Scientist: The target is a bacterial tRNA(His) guanylyltransferase of the Thg1 family, with this sequence: MGKKIKDPVGDRMKRFEMEEAGRSMMPGLPILARLDGRAFHTFTRGLDRPYDKRFMQCMIDTTKALVDEFQADLGYTQSDEITLYWRNAPVWRTNGTTETMLPEMMFDGRYQKWHSLLAADASVAFYQSLFDHLPEKTWLRSKNGVTVRTRPKFDCRVWQLPNESEAFDAFAWREADATRNSLQMLCQAHFSHRQLHGKNTRAQHDMLHDIGLNWNNEPASFKRGTYVRRIVEDRMLTEKELLAIPEKHRPKGPVTRPRIAVLDVPPITKLGTLLTLMCTSKEREHDLD

The starting design is a 63-residue minibinder: MDKYEKMYARQMIKDLKKLKKMLYRMLKKALSSKNVDKKKVKKLRKYIRRAKRQIRRYKRRLR

This is the structural model for those sequences.
């Protein structure tokens, strides 16, 4: 009775698999993931303009779920996309001596595991959120006389950057895209294509002002997107939470608990670094503010 | 286009070399302990090899 059965075909096939799927990330360098919605333009046809609060909440819920499940340091969503960030930096331990420790990476940093599972979990979390926020009929299609469900899903790419300054620029890049697109979407909700042809950003703002609208009055979630991160807080446990703990181990006072917070931040370019953003504890009163 | 790709590769090589130097220092410290943690040593050697491979890959892009 050996510890394992020899399987030379299986061993050979696994070697072929690992030729592409075996690449891994380095501990100590920042990690980014970007997820883009697949077939979302079809899915979002017929939703509210310039934006649909229910759809945006689905994106926020999905981003929170990913930050929680994959322990990202920062999550960001705008439109139909999500950006996640892991600092992935060495940790300094000062318990009598200063010692550098390597960060733990899920799956030892294997790219294939990261991008496949992130895309899968994003798609699952988004569907779960859809059932909470959107009537099923809003995402059904008639196809050749048969009603079918649309199948929105995500792709995912994962990569490393040389430093945190480049990661900051990646978020600034996506937020600038959100800002530019939000003005365009607000204008398209109120003006025809013909009226908007050839109009620059200044002219678009002037056109909105002429009809009594001001892009600046729109919520930050629409204008710039939404940042989320894990925070920890001291709080009293609820009665339900207490009853789930054996009586002799129940805490008598506040305990430290994590949760995923939606941040209330100015435009990212005013923050200067990701560290400032990741240390922000100010929260939006409502997710979609 | 090629200018930005070369800048990125050079920056990645620079930071991977810094990381590799840190890994060698950690390995030296781990090996000089009275009770050498063999799991930690194996992991450090793995990551040093991984860093060397990635540096070679980026250097190849600069040709």
């Amino acid at each position: 009775m050996g510890k394992k059965i020899k399987d030379p075909v299986g061993d050979r096939m696994k070697r072929f698999e690992m030729e592409e799927a075996g690449r891994s990330m380095m501990p100590g360098l920042p990690i980014l993931a970007r997820l883009d919605g697949r077939a979302f333009h079809t899915f979002t046809r017929g939703l509210d303009r310039p934006y649909d609060k229910r759809f945006m909440q689905c994106m926020i819920d999905t981003t929170k779920a990913l930050v929680d499940e994959f322990q990202a340091d920062l999550g960001y969503t705008q439109s139909d996309e999500i950006t996640l960030y892991w600092r992935n930096a060495p940790v300094w331990r000062t318990n009598g001596t200063t010692e550098t420790m390597l960060p733990e990476m899920m799956f030892d940093g294997r790219y294939q595991k990261w991008h496949s599972l992130l895309a899968a979990d994003a798609s699952v979390a988004f569907y779960q959120s859809l059932f909470d926020h959107l009537p099923e009929k809003t995402w059904l299609r008639s196809k050749n006389g048969v009603t079918v469900r649309t199948r929105p899903k995500f792709d995912c790419r994962v990569w490393q950057l040389p430093n945190e300054s480049e990661a900051f620029d990646a978020f600034a890049w996506r937020e600038a895209d959100a800002t530019r697109n939000s003005l365009q979407m607000l204008c398209q909700a109120h003006f025809s294509h013909r009226q908007l042809h050839g109009k620059n950003t200044r002219a678009q703002h002037d056109m909105l002002h002429d009809i009594g609208l001001n892009w600046n009055n729109e919520p930050a979630s629409f204008k710039r997107g939404t940042y989320v991160r894990r925070i920890v807080e001291d709080r009293m446990l609820t009665e339900k939470e207490l009853l789930a703990i054996p009586e002799k181990h129940r805490p008598k006072g506040p305990v430290t608990r994590p949760r995923i917070a939606v941040l209330d931040v100015p435009p990212i370019t005013k923050l200067g670094t990701l560290l400032t953003l990741m240390c922000t504890s100010k929260e939006r009163e409502h997710d979609l503010d | 286009m090629d200018k930005y790709e070369k800048m990125y590769a050079r920056q990645m090589i620079k930071d991977l070399k810094k990381l590799k130097k840190m890994l060698y220092r950690m390995l030296k410290k781990a090996l000089s302990s009275k009770n050498v943690d063999k799991k930690k040593v194996k992991k450090l050697r793995k990551y040093i090899r991984r860093a060397k491979r990635q540096i070679r890959r980026y250097k190849r892009r600069l040709r």

Where does it sit?

Colleague: Its two helices lie across a site made mostly of loops, where the target's nonpolar M26, L29, L102 and P162 are accompanied by acidic E104, D108 and E166. All structures and binding changes here are computed, not measured in the lab.

Scientist: For the first trial, tell me what L16M, L19E and Y47L do to affinity for the target.

Colleague: They lower predicted affinity sharply. Originally, binder L16 rests on target L29, binder L19 on target M26, and binder Y47 on target P27 and L102, with a hydrogen bond to D108. The variant cannot be placed reliably. Putting a charge against methionine and removing the aromatic ring could both contribute.

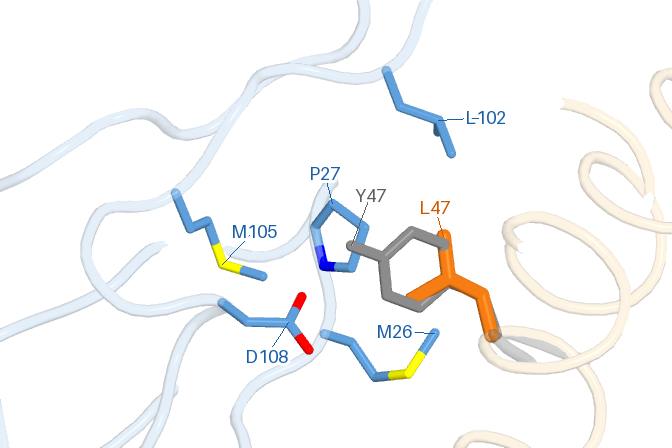
Y47L near target P27, L102 and D108, with the old side chain gray, the new one orange and target residues blue. Throughout, dashed lines are the polar contacts of just the one model drawn; the discussion ignores those that don't recur across predictions.

Scientist: What's the verdict on K29R, R50F and Q54T?

Colleague: Unfavourable, with much weaker predicted binding. Binder R50 lies against target S24 and M26, hydrogen-bonds to the backbone of M25 and D108, and forms a salt bridge with D108. Binder Q54 bonds to target S24's backbone, while binder K29 only grazes target T98. The new arrangement is uncertain, but phenylalanine cannot supply arginine's polar bonds.

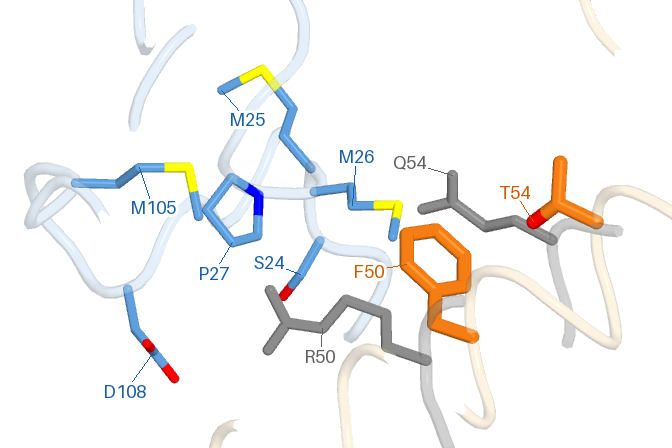
R50F and Q54T beside target S24, M25, M26 and D108.

Scientist: I'm worried L19F, Y47R and R50Q might wreck binding. Should I be?

Colleague: Yes, binding is predicted to worsen greatly, and no dependable complex emerges. Glutamine can hydrogen-bond but lacks the charge that pairs with target D108. The other mutations may disturb the packing on target M26, P27 and L102.

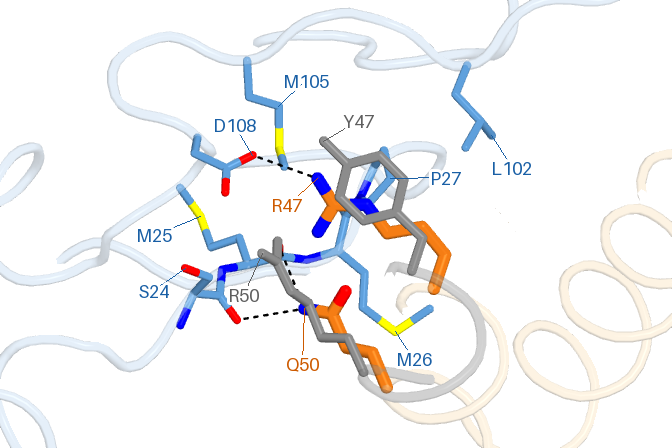
R50Q and Y47R with target M26, P27, L102 and D108.

Scientist: Should I expect L19D, K29P and Y47R to boost binding?

Colleague: No, expect a steep decline. The new contacts are unclear, but charges replace two side chains that covered nonpolar target residues, and proline may distort the binder's first helix.

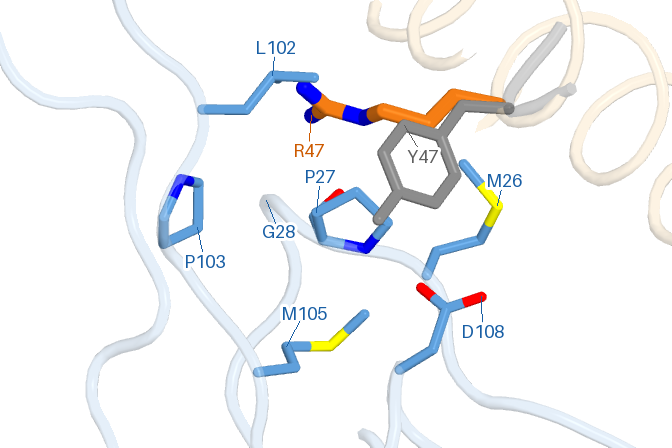
Y47R, overlaid on the earlier design's pose, near target P27, L102 and D108.

Scientist: Assume Y8F, Q11H and R50L are introduced. Is binding predicted to drop?

Colleague: Yes, it's predicted to drop. Binder Y8 and Q11 start against target E166 and P162, respectively, but the variant has no trustworthy placement. Losing the arginine's bonds is a plausible cause, though the trial doesn't isolate it.

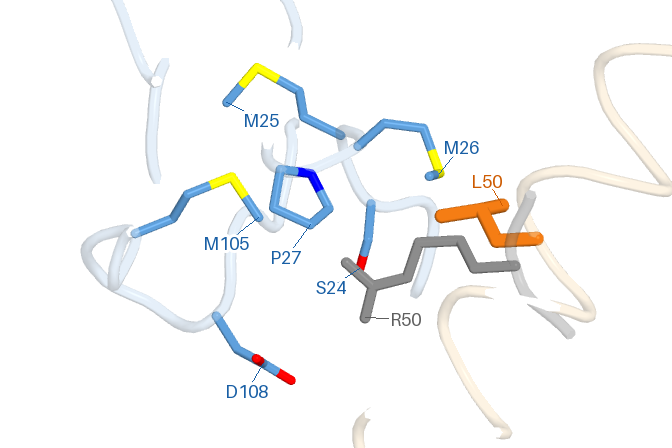
R50L beside target S24, M25, M26 and D108.

Scientist: Choose one label for Q11L, K40L and K46E: beneficial, detrimental or neutral.

Colleague: Detrimental, by prediction. Binder L11 still meets target P162, but the lysines' salt bridges to target E99 and D108 vanish, and the new glutamate probably repels D108. Binder K43 switches from target E104 to D108, and binder Y8 leaves target E166.

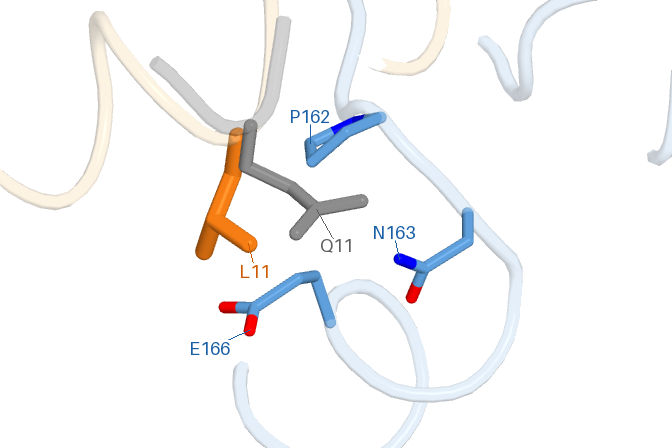
Q11L with target P162, N163 and E166.

Scientist: Tell me what M22Q, Y47L and R50Y do to affinity.

Colleague: They lower modelled affinity greatly, leaving the binder's position uncertain. Binder M22, which rests on target P90, turns polar, while the second helix loses the tyrosine and arginine that bond to target D108. A tyrosine at binder position 50 cannot restore the salt bridge.

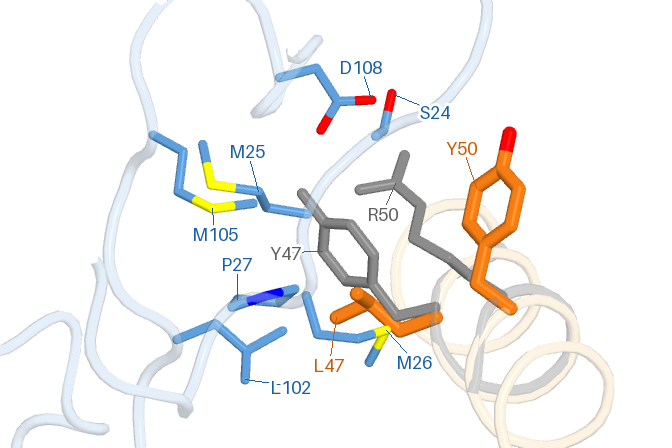
R50Y and Y47L, overlaid on the earlier design's pose, with target M26, P27, L102 and D108.

Scientist: What's the verdict on M22K, M26W and R57D?

Colleague: Unfavourable, with weaker binding predicted. The binder's own M26 touches target L102, and as tryptophan it also reaches P90 and T100. However, binder K22 gives up target P90, and binder D57 loses a faint contact with target R23. Binder Y8 moves from target E166 to Q160's backbone. The tryptophan's wider reach apparently doesn't compensate.

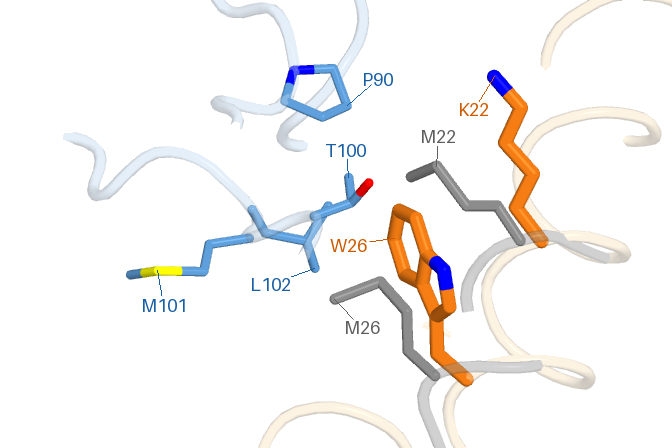
Binder M26W and M22K near target P90, T100 and L102.

Scientist: I'm worried Q11F, M22F and R50V might wreck binding. Should I be?

Colleague: Yes, predicted binding is far worse, with no reliable arrangement. Phenylalanines could in principle cover target P162 and P90 as their predecessors do, but valine has neither arginine's reach nor its charge for target D108.

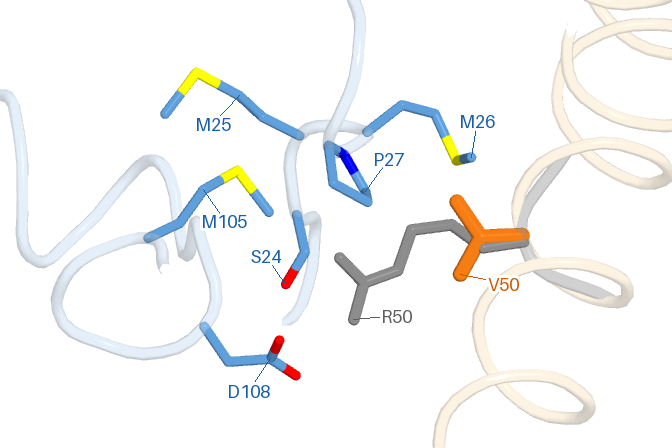
R50V, overlaid on the earlier design's pose, near target M25, M26 and D108.

Scientist: Should I expect Q11G, M22L and M26L to boost binding?

Colleague: Yes, a boost is predicted. Binder L22 keeps the contact with target P90, and binder L26 adds target T100 to L102. Binder G11 scarcely reaches target P162, but binder Y8 leaves target E166 to lie on P162 and bond to Q160's backbone. The leucines may fit better, or glycine may make room for the tyrosine. This variant replaces the starting design as the current lead.

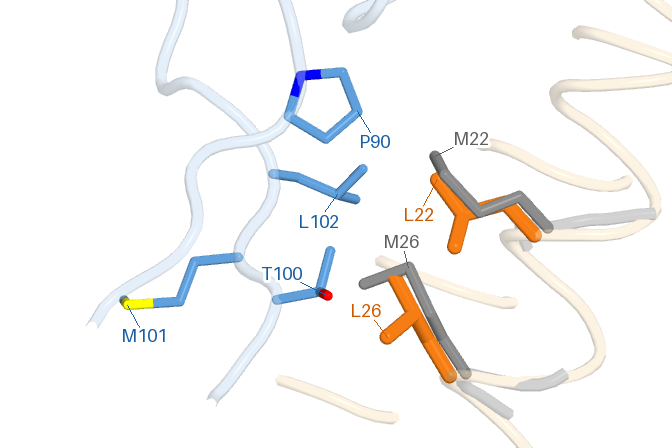
Binder M22L and M26L with target P90, T100 and L102.

Scientist: Assume L22M, K46N and A51Y go into that lead. Is binding predicted to drop?

Colleague: Yes, and steeply. Binder M22 touches target L102 as well as P90, and binder Y51 keeps alanine's contact with target M26 while bonding to P27's backbone. But binder N46 loses the salt bridge to target D108. The first helix also trades contacts with target L161, M26 and L102 for others with G28 and L29, perhaps because the tyrosine crowds the interface.

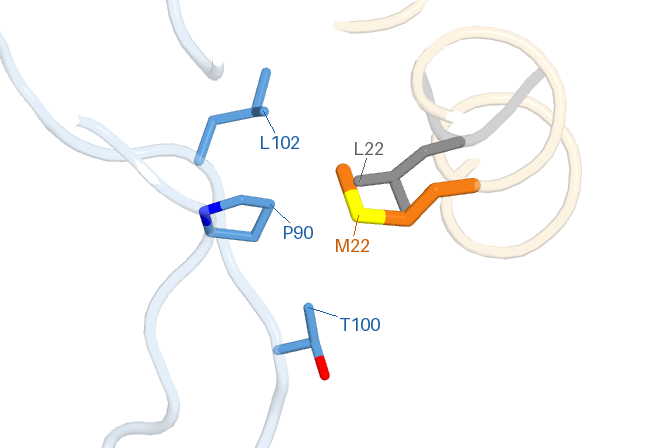
L22M beside target P90, T100 and L102.

Scientist: Choose one label for Y8N, K29N and K46E: beneficial, detrimental or neutral.

Colleague: Strongly detrimental, as modelled. Binder N8 loses target Q160 and P162, binder N29 no longer brushes target T98, and binder L23 leaves target L102. Binder E46 again replaces a salt bridge with likely repulsion from target D108, even though binder K43 now pairs with that aspartate.

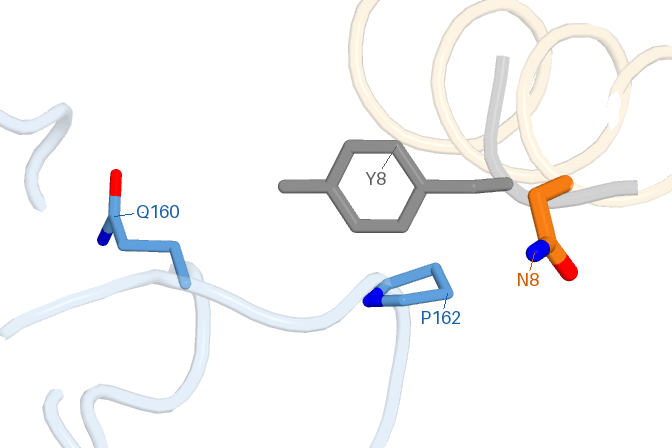
Y8N with target Q160 and P162.

Scientist: Tell me what L44W, Y47N and A51V do to affinity.

Colleague: They lower computed affinity sharply, and the variant cannot be positioned with confidence. Asparagine lacks the ring that covers target P27 and L102. Added bulk may also fit poorly where binder L44 skims target L102 and binder A51 meets target M26.

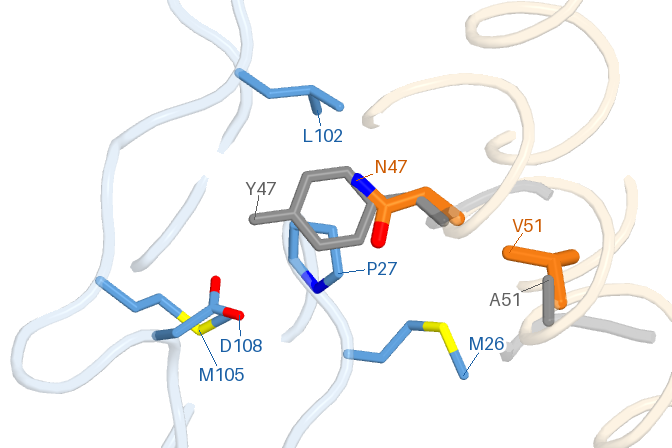
Y47N and A51V near target M26, P27, L102 and D108.

Scientist: What's the verdict on G11K, D15E and L23S?

Colleague: Favourable: predicted binding improves. Binder K11 and E15 both settle against target P162, which their shorter predecessors only grazed, and the lysine forms a salt bridge with target E166. Binder L19 gains target G28 and L29. These gains seem to outweigh binder S23's reduced contact with target L102 and binder Y47's lost hydrogen bond to target D108. All three mutations join the current lead.

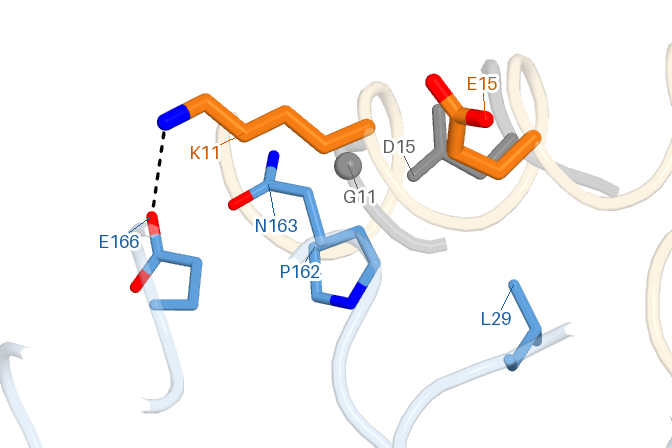
D15E and G11K with target L29, P162 and E166.

Scientist: I'm worried Y8A, Q54M and R57L might wreck binding. Should I be?

Colleague: No, they seem to leave predicted binding about the same, so the lead stays. Binder A8 loses target Q160 and P162, while binder M54 swaps a backbone bond with target S24 for packing on M26. Binder L57 removes a positive charge near target R23. Gains and losses may cancel.

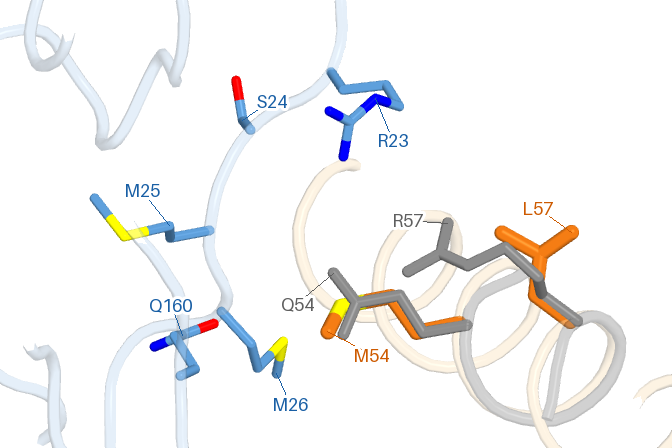
Q54M and R57L near target R23, S24 and M26.

Scientist: Should I expect L16I, Q54L and K59Q to boost binding?

Colleague: No, expect essentially no change. Binder I16 keeps target L29, but both it and binder R50 lose target M26. Binder L54 takes up that methionine in place of the bond to target S24, possibly compensating. Binder position 59 makes no lasting contact either way, and the mutations aren't kept.

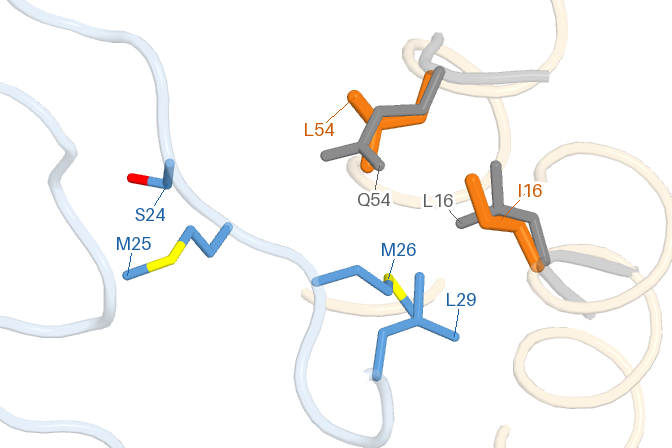
Q54L and L16I with target S24, M26 and L29.

Scientist: Which design is best overall?

Colleague: The one carrying Q11K, D15E, M22L, L23S and M26L, predicted to bind far better than the start and with a confidently modelled interface: MDKYEKMYARKMIKELKKLKKLSYRLLKKALSSKNVDKKKVKKLRKYIRRAKRQIRRYKRRLR

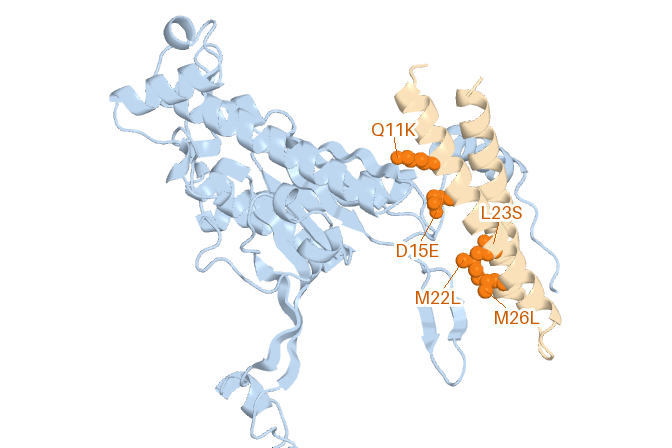
The final complex, with the target pale blue, the binder pale orange and side chains that differ from the start as orange spheres.

Scientist: So what does this target want from a binder?

Colleague: Mutations came in groups, so individual roles are inferred. On the binder's second helix, the predictions favour arginine at 50 and lysine at 46 for target D108, tyrosine at 47 over target P27 and L102, and a small residue at 51 against target M26.

On the first helix, they favour nonpolar side chains at 12, 16, 19 and 22, covering target L161, L29, M26 and P90. Long side chains at binder 11 and 15 suit target P162, with the lysine also reaching E166. Binder positions 54 and 57 appear more tolerant.

They argue against replacing the binder's R50 or Y47, putting acids at 19 or 46, or enlarging 51, since every variant doing so has weaker predicted binding.